# Designing a minibinder for a cupin domain

How can a small protein grip a surface made of strands and loops? Polar groups must trade water for new partners, nonpolar side chains need neighbors of matching shape, and charges are costly to bury alone. The site considered here, on the quercetin 2,3-dioxygenase C-terminal cupin domain-containing protein from a Saprospiraceae bacterium, poses all three problems.

Target sequence: MIAMRPHSHIFLADRRKTMNYSYVTDHQGLVIRDYYLNPGIVIAGHSRRDEVTIVLPYVGDVVFDGEGGNVLIDEKQALVWHDLKKPFRLSNPYAEDAINFLHFTMPTRKTDYESIIVSLDEHPDKSWIELHPSVLLGRFQGRDEVTLQNGDQEHNYFVYSIQGAFEVNHCLLGTRDGLYLQKTGKLEIEALSPDAELLLIRL

Starting binder, 84 residues: VVTAAEALEVIRAYLGDDVRPRKLVIEDDGDDITATLELEDDDGDTYTLEGYAFDPDDDDAISELDVDGEILSISQDDLIALAA

Predicted complex (target, then binder):
């Protein structure tokens, strides 16, 4: 039997062929979609029981139309939504410009979470914005280095470069590359470009 | 297989010369992905056409658009362009 190193899997952005919708990953109940959404395209869906839905704009604003009406989510916000089996729509509020946003769902054990808008404005570089107990967003400048360790526990992680180049546990990521890491106790992260932004999801 | 322009000609033959596509609504419920084309005329009346065989991971996929019972084969890229 050949000894195997801890497994990583890179999801290269330039291997995704869609113009308006790319499916990034479906691992361990995490479903991530990275949208380039023209004004004429509307995404419809339903939330599921035992799932959290996160909408994270990164170019332009997104309209979320769910129970209770429309909410505009701007580039400095994220929506964290916990409504069981409720319909929703995601749309582009602009007349002529496309937008980019992440839409992802993941399992959650907490049933008493309220839906919230998280502000992204007030965090210094090299700090983590918690969108959800398992979801962190980080901003970095070039050569910034951060190490994350969760005690002695190992987890599976998904790491996504929203913007910029990174090295994560010796794996190189360009803009909009993803990285799945198995049985990982320590994350060593280095930003390789200025104004870099990284999504970190613990599975 | 028709282009977006050819599909629009067929749509207008059935629904009227002043009908304009407005939105493509993509619904992804985990098992099936469907598309609905929403259209509007100059009077503000709205129309919907059902799209089938949509695959968001393959721009070259061939979709089907149901225009009042006539099934059009259209590339997914052209179906998206129809709503632009």
């Amino acid at each position: 039997m050949i000894a195997m190193r801890p497994h990583s899997h890179i999801f290269l952005a330039d291997r995704r062929k869609t113009m308006n919708y790319s499916y990034v990953t479906d691992h361990q109940g995490l479903v991530i979609r990275d949208y380039y959404l023209n004004p004429g395209i509307v995404i419809a869906g339903h939330s599921r029981r035992d799932e959290v839905t996160i909408v994270l704009p990164y170019v332009g604003d997104v309209v979320f139309d769910g129970e209770g009406g429309n909410v505009l989510i701007d580039e400095k916000q994220a929506l964290v939504w916990h409504d069981l089996k409720k319909p929703f729509r995601l749309s582009n509020p602009y007349a002529e410009d496309a937008i980019n946003f992440l839409h992802f769902t993941m399992p959650t054990r907490k049933t008493d979470y309220e839906s919230i808008i998280v502000s992204l404005d007030e965090h210094p570089d090299k700090s983590w914005i918690e969108l959800h107990p398992s979801v962190l967003l980080g901003r970095f400048q070039g050569r910034d280095e951060v190490t994350l360790q969760n005690g002695d526990q190992e987890h599976n992680y998904f790491v996504y470069s929203i913007q910029g180049a990174f090295e994560v546990n010796h794996c190189l990521l360009g803009t909009r590359d993803g990285l799945y890491l198995q049985k990982t106790g320590k994350l060593e992260i280095e930003a390789l470009s200025p104004d870099a932004e990284l999504l970190l999801i613990r599975l | 297989v028709v282009t977006a322009a050819e599909a629009l000609e067929v749509i207008r033959a059935y629904l009227g010369d002043d009908v304009r596509p407005r939105k493509l609504v993509i619904e992804d419920d985990g098992d099936d992905i469907t598309a609905t084309l929403e259209l509007e005329d100059d009077d503000g009346d709205t129309y919907t056409l059902e799209g089938y065989a949509f695959d968001p991971d393959d721009d070259d996929a061939i979709s089907e658009l149901d225009v009042d019972g006539e099934i059009l084969s259209i590339s997914q890229d052209d179906l998206i362009a129809l709503a632009a």

Every structure and every shift in binding described here comes from computation, and none from measurement. Each variant is made from, and compared with, the current lead, initially the starting binder. Residues belong to the binder unless marked as the target's.

## L24Y and P56V

What happens with tyrosine in the first strand and valine in place of a loop proline?

Result: Predicted binding is greatly reduced. In the current lead, L24 forms backbone hydrogen bonds with target G40 and V42 and rests against target I41, while P56 lies against target Y21. The variant cannot be placed reliably, and this pairing cannot tell us which change is responsible.

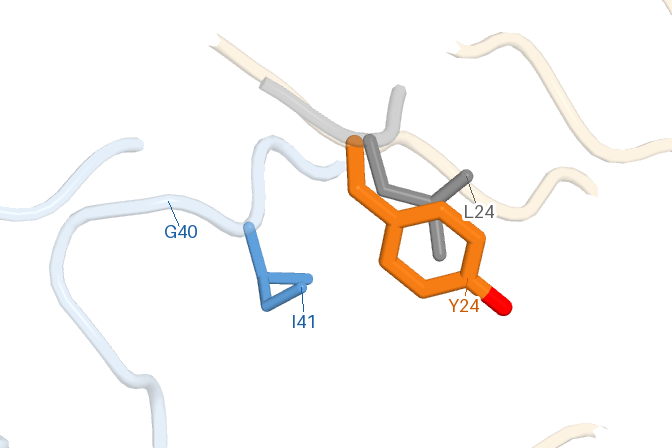
L24Y overlaid on the earlier pose, with the old side chain gray, the new one orange, and target G40 and I41 blue. The close-ups each come from a single predicted structure, whose polar contacts are dashed; a bond that most other predictions lack is treated as absent in the text.

## A83I

Does a larger nonpolar side chain near the binder's C terminus matter?

Result: The change is computed to be favorable. A83 only grazes target G40 and I41, whereas isoleucine settles against both, probably burying nonpolar surface that a methyl group cannot reach. This variant becomes the current lead.

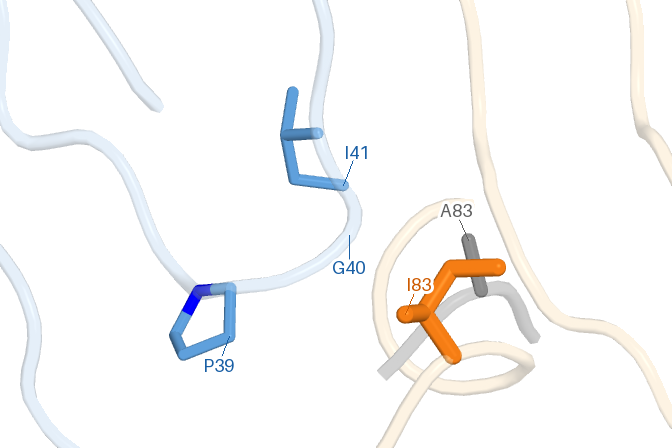
A83I beside target P39, G40 and I41.

## D58N

What if a loop aspartate becomes a neutral amide?

Result: Predicted binding is essentially unchanged. Marginal contact with target K17 becomes a hydrogen bond, but I83 loses its packing against target I41. The two effects may offset each other, and D58 stays.

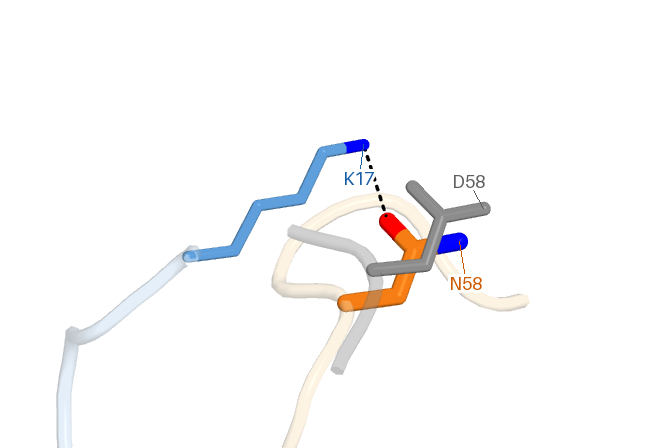
D58N beside target K17.

## D57I

How does isoleucine fare one position earlier in that loop?

Result: The variant is expected to bind about as well as the current lead. D57 skims target K17 and Y23, while isoleucine leans against the latter. That added packing apparently brings little net benefit, and the change is dropped.

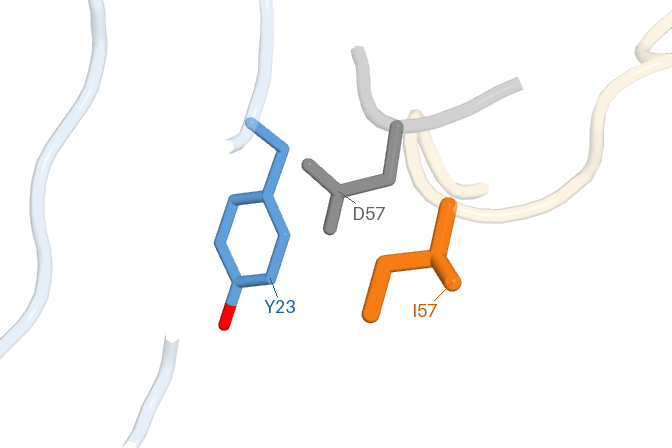
D57I beside target Y23, with the old binder overlaid on the new pose.

## E27D

What does shortening an acidic side chain in the first strand do?

Result: The change is computed to be roughly neutral. E27 lies against target A44, but the shorter aspartate only brushes target A44 and G45. Meanwhile V25 gains packing with target R89, perhaps compensating. E27 remains.

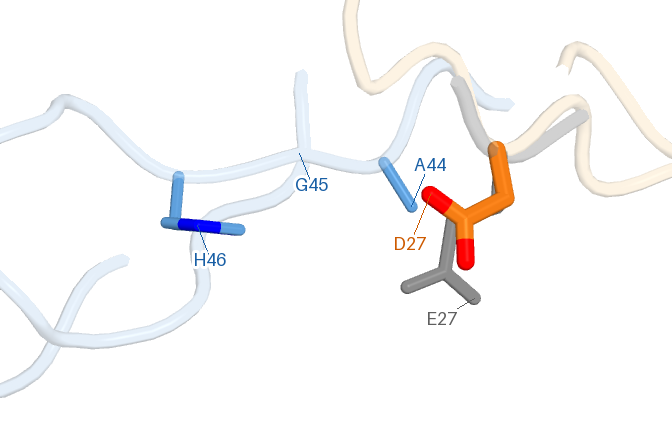
E27D with target A44, G45 and H46.

## K23E and P56D

Suppose the first strand and the loop each receive a carboxylate: what follows?

Result: The pair is predicted to destabilize the complex severely. K23 ordinarily rests against target V42, and P56 against target Y21. Carboxylates may suit such packing poorly, but the variant has no dependable bound arrangement to inspect. Neither change is kept.

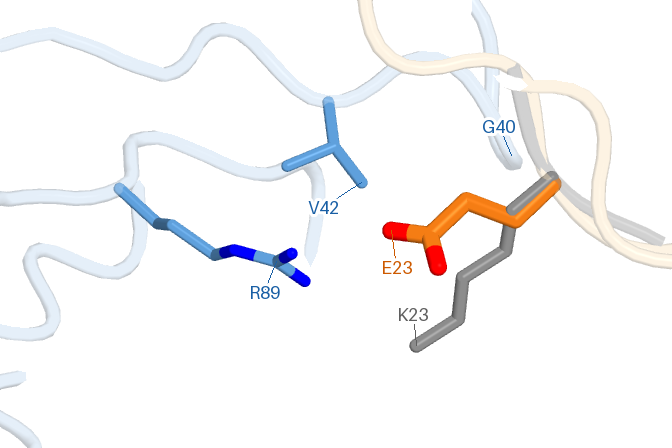
K23E overlaid on the earlier pose, with target G40, V42 and R89.

## E27K and D77Q

What comes of reversing a charge in the first strand and removing one from the second helix?

Result: Predicted binding stays about level. K27 keeps only a light touch on target A44, and Q77 gives up the faint contact of D77 with target M19. Neither negative charge seems essential, and the current lead stands.

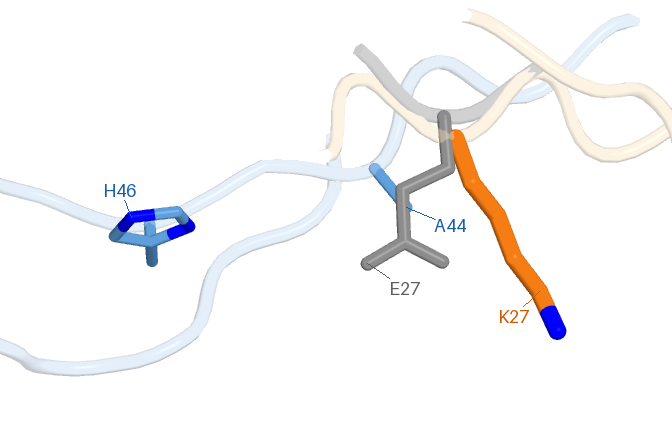
E27K near target A44 and H46.

## L24Y

What does this tyrosine do when P56 is left in place?

Result: Alone, it is predicted to diminish binding sharply. Leucine sits against target I41, with its backbone bonded to target G40 and V42; with tyrosine, no trustworthy complex emerges. The bulky ring plausibly keeps the strands from pairing. L24 is retained.

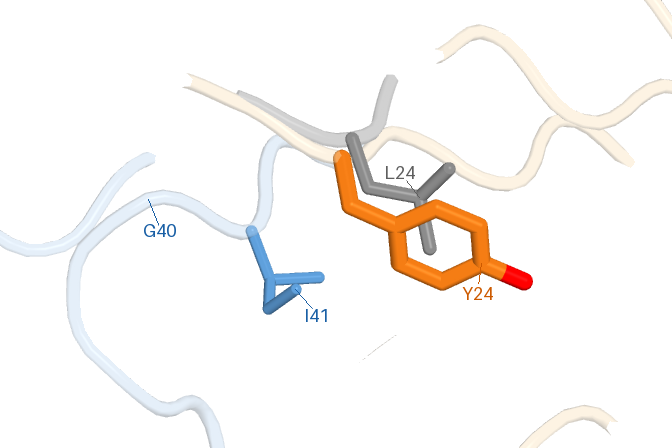
L24Y overlaid on the earlier pose, beside target G40 and I41.

## G51A and D57Q

How about an added methyl group in the third strand, together with glutamine in the loop?

Result: This variant is expected to be a stronger binder. Position 51 makes no lasting target contact before or after. Q57, like aspartate, grazes target K17 and Y23, and now also target Y21 and S22. V25 gains packing with target R89, while D28 loses its backbone hydrogen bond to target A44 and I83 its packing with target I41.

These contacts do not explain the gain. Alanine may steady the strand better than flexible glycine, but neither change is isolated. Both enter the current lead.

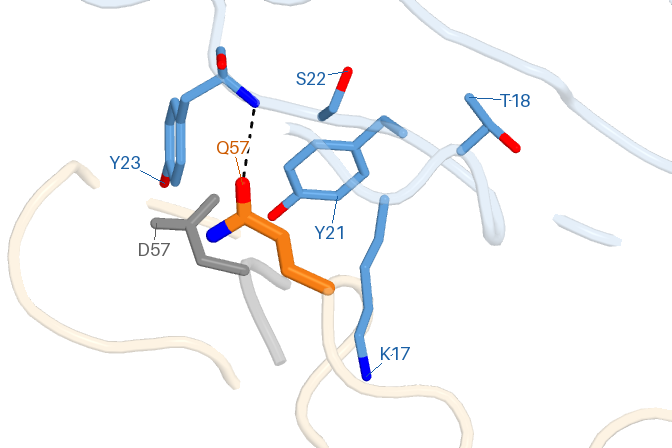
D57Q among target K17, T18, Y21, S22 and Y23.

## L24M and I26T

What if the first strand takes a flexible methionine and a small, polar threonine?

Result: Together they are computed to be strongly unfavorable. L24 and I26 pair their backbones with target G40, V42 and A44 and lay their side chains against the target's isoleucines. The variant's placement is uncertain. A poorer nonpolar fit at either position could be the cause, and both changes are discarded.

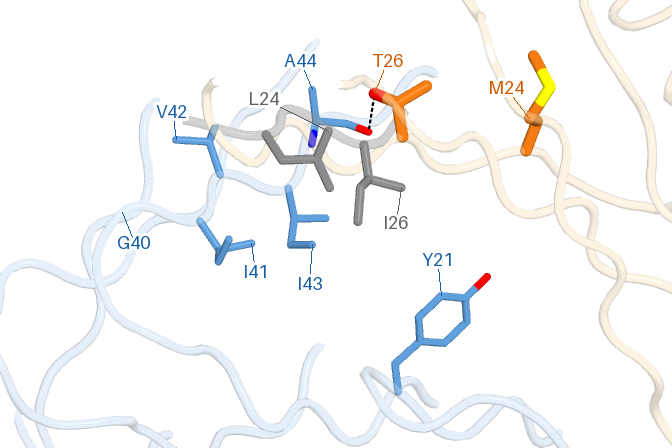
L24M and I26T with target Y21 and G40 through A44.

## F54Y and D59P

How does the loop respond to an added hydroxyl and a proline?

Result: The pair is predicted to stabilize the complex. F54 scarcely reaches target N20, whereas Y54 lies against it and forms a hydrogen bond. P59 exchanges the packing of D59 against target M19 for glancing contacts with target K17, T18 and M19.

Elsewhere, I26 now meets target N20, and new backbone hydrogen bonds join P56 to target Y21 and Q57 to target T18. The hydroxyl may suit the target's amide, and proline may hold the loop in a useful shape, though their contributions cannot be separated. Both are carried forward.

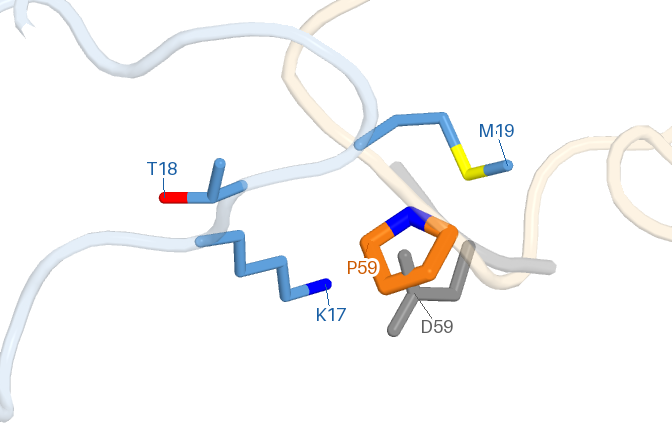
D59P beside target K17, T18 and M19.

## I26K and P56K

What is the effect of lysine in both the first strand and the loop?

Result: A far weaker binder is expected. In the current lead, I26 nestles against target N20 and I43, and P56 against target N20 and Y21, both also making backbone hydrogen bonds. The variant yields no reliable binding geometry. Burying charge at either spot could be costly, and both changes are dropped.

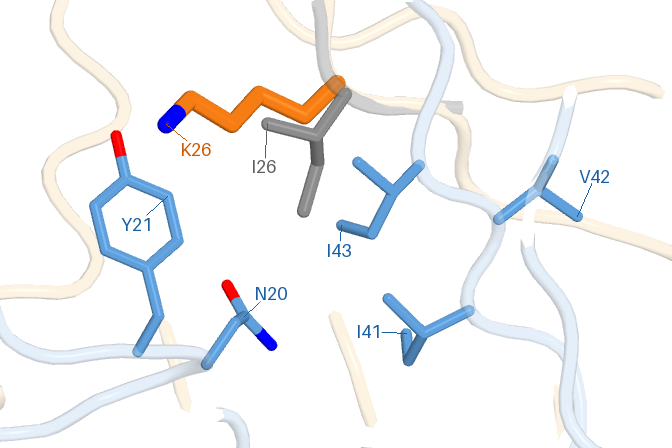
I26K overlaid on the earlier pose, with target N20, Y21 and I41 through I43.

## I26Y

And an uncharged aromatic ring at position 26?

Result: Predicted binding is drastically reduced. Isoleucine fits against target N20 and I43 while its backbone bonds to target V42 and A44, but the tyrosine variant cannot be positioned with any certainty. This suggests that shape matters here even without a charge. I26 stays.

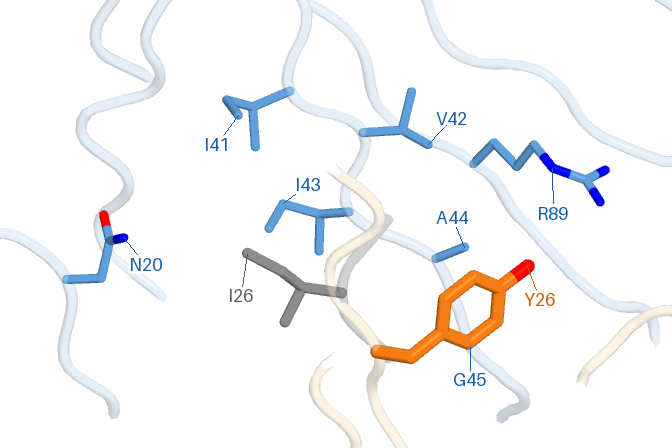
I26Y with target N20, I41 through G45, and R89.

## E27W and I83L

What do tryptophan in the first strand and leucine near the C terminus bring?

Result: Predicted binding is about the same. W27 preserves packing with target A44 but lacks the hydrogen bond that E27 now makes to target H46. L83 meets target G40 as isoleucine does. D28 regains its backbone bond to target A44, while E38 loses its salt bridge to target R89. The exchanges appear to balance, so the current lead stands.

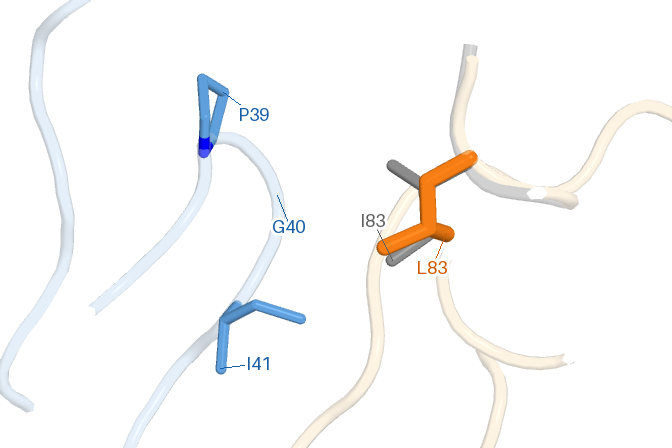
I83L beside target P39, G40 and I41.

## P56D

What does aspartate at position 56 do with K23 left in place?

Result: It is computed to be highly unfavorable. P56 has backbone hydrogen bonds to the target's M19 to Y21 stretch and fits against target N20 and Y21. D56 instead forms a salt bridge with target R33, and the binder shifts.

D60 gains a salt bridge to target K17, D28 a backbone bond to target A44, and I80 packing with target N20. However, target N20 loses its packing with I26 and its hydrogen bond with Y54, and E38 parts from target R89. The new ion pairs apparently cannot replace the fit around proline, so P56 remains.

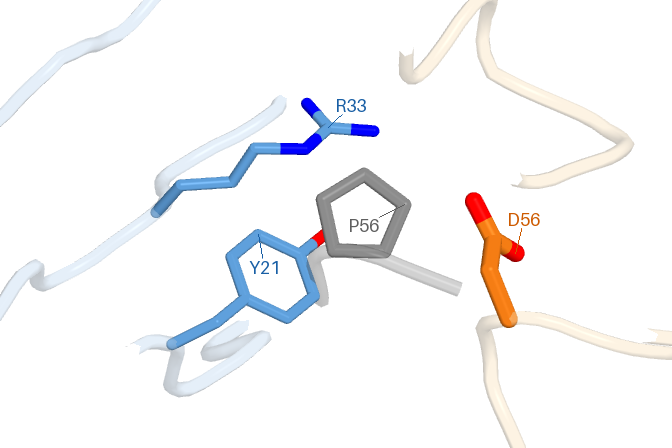
P56D with target Y21 and R33, the old binder overlaid on the new pose.

## The resulting design

The best design carries G51A, F54Y, D57Q, D59P and A83I. It is expected to be a much stronger binder than the starting design, and its interface is modelled with confidence.

Final sequence: VVTAAEALEVIRAYLGDDVRPRKLVIEDDGDDITATLELEDDDGDTYTLEAYAYDPQDPDAISELDVDGEILSISQDDLIALIA

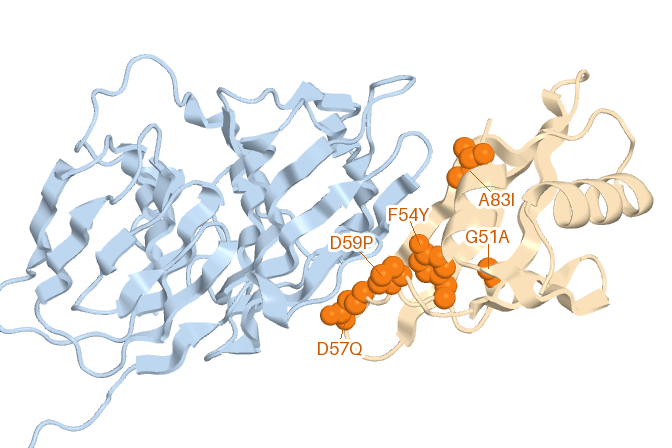
The whole final complex, with the target pale blue, the binder pale orange, and side chains that differ from the start as orange spheres.

## What does this target want from a binder?

The predictions favor a strand paired with the backbone of target G40, V42 and A44, carrying branched aliphatic side chains: L24 against target I41, and I26 against target I43 and N20. K23 and V25 both rest against target V42, while acidic D28 and E38 pair with target R33 and R89, respectively.

They also favor a loop fitted along target K17 to Y21, with proline at 56. Y54 with P59, and Q57 with the third strand's A51, are supported only as pairs. Q76 and I80 cover target M19, and position 83, beside target G40, prefers a larger aliphatic residue to alanine. Positions 27 and 58 tolerate the replacements tried.

The changes to avoid are tyrosine at 24 or 26 and aspartate at 56. Other replacements at these three positions are predicted to diminish binding greatly too, though only combinations are tested. Preserving that strand and loop fit appears to matter more than adding any single hydrogen bond or salt bridge.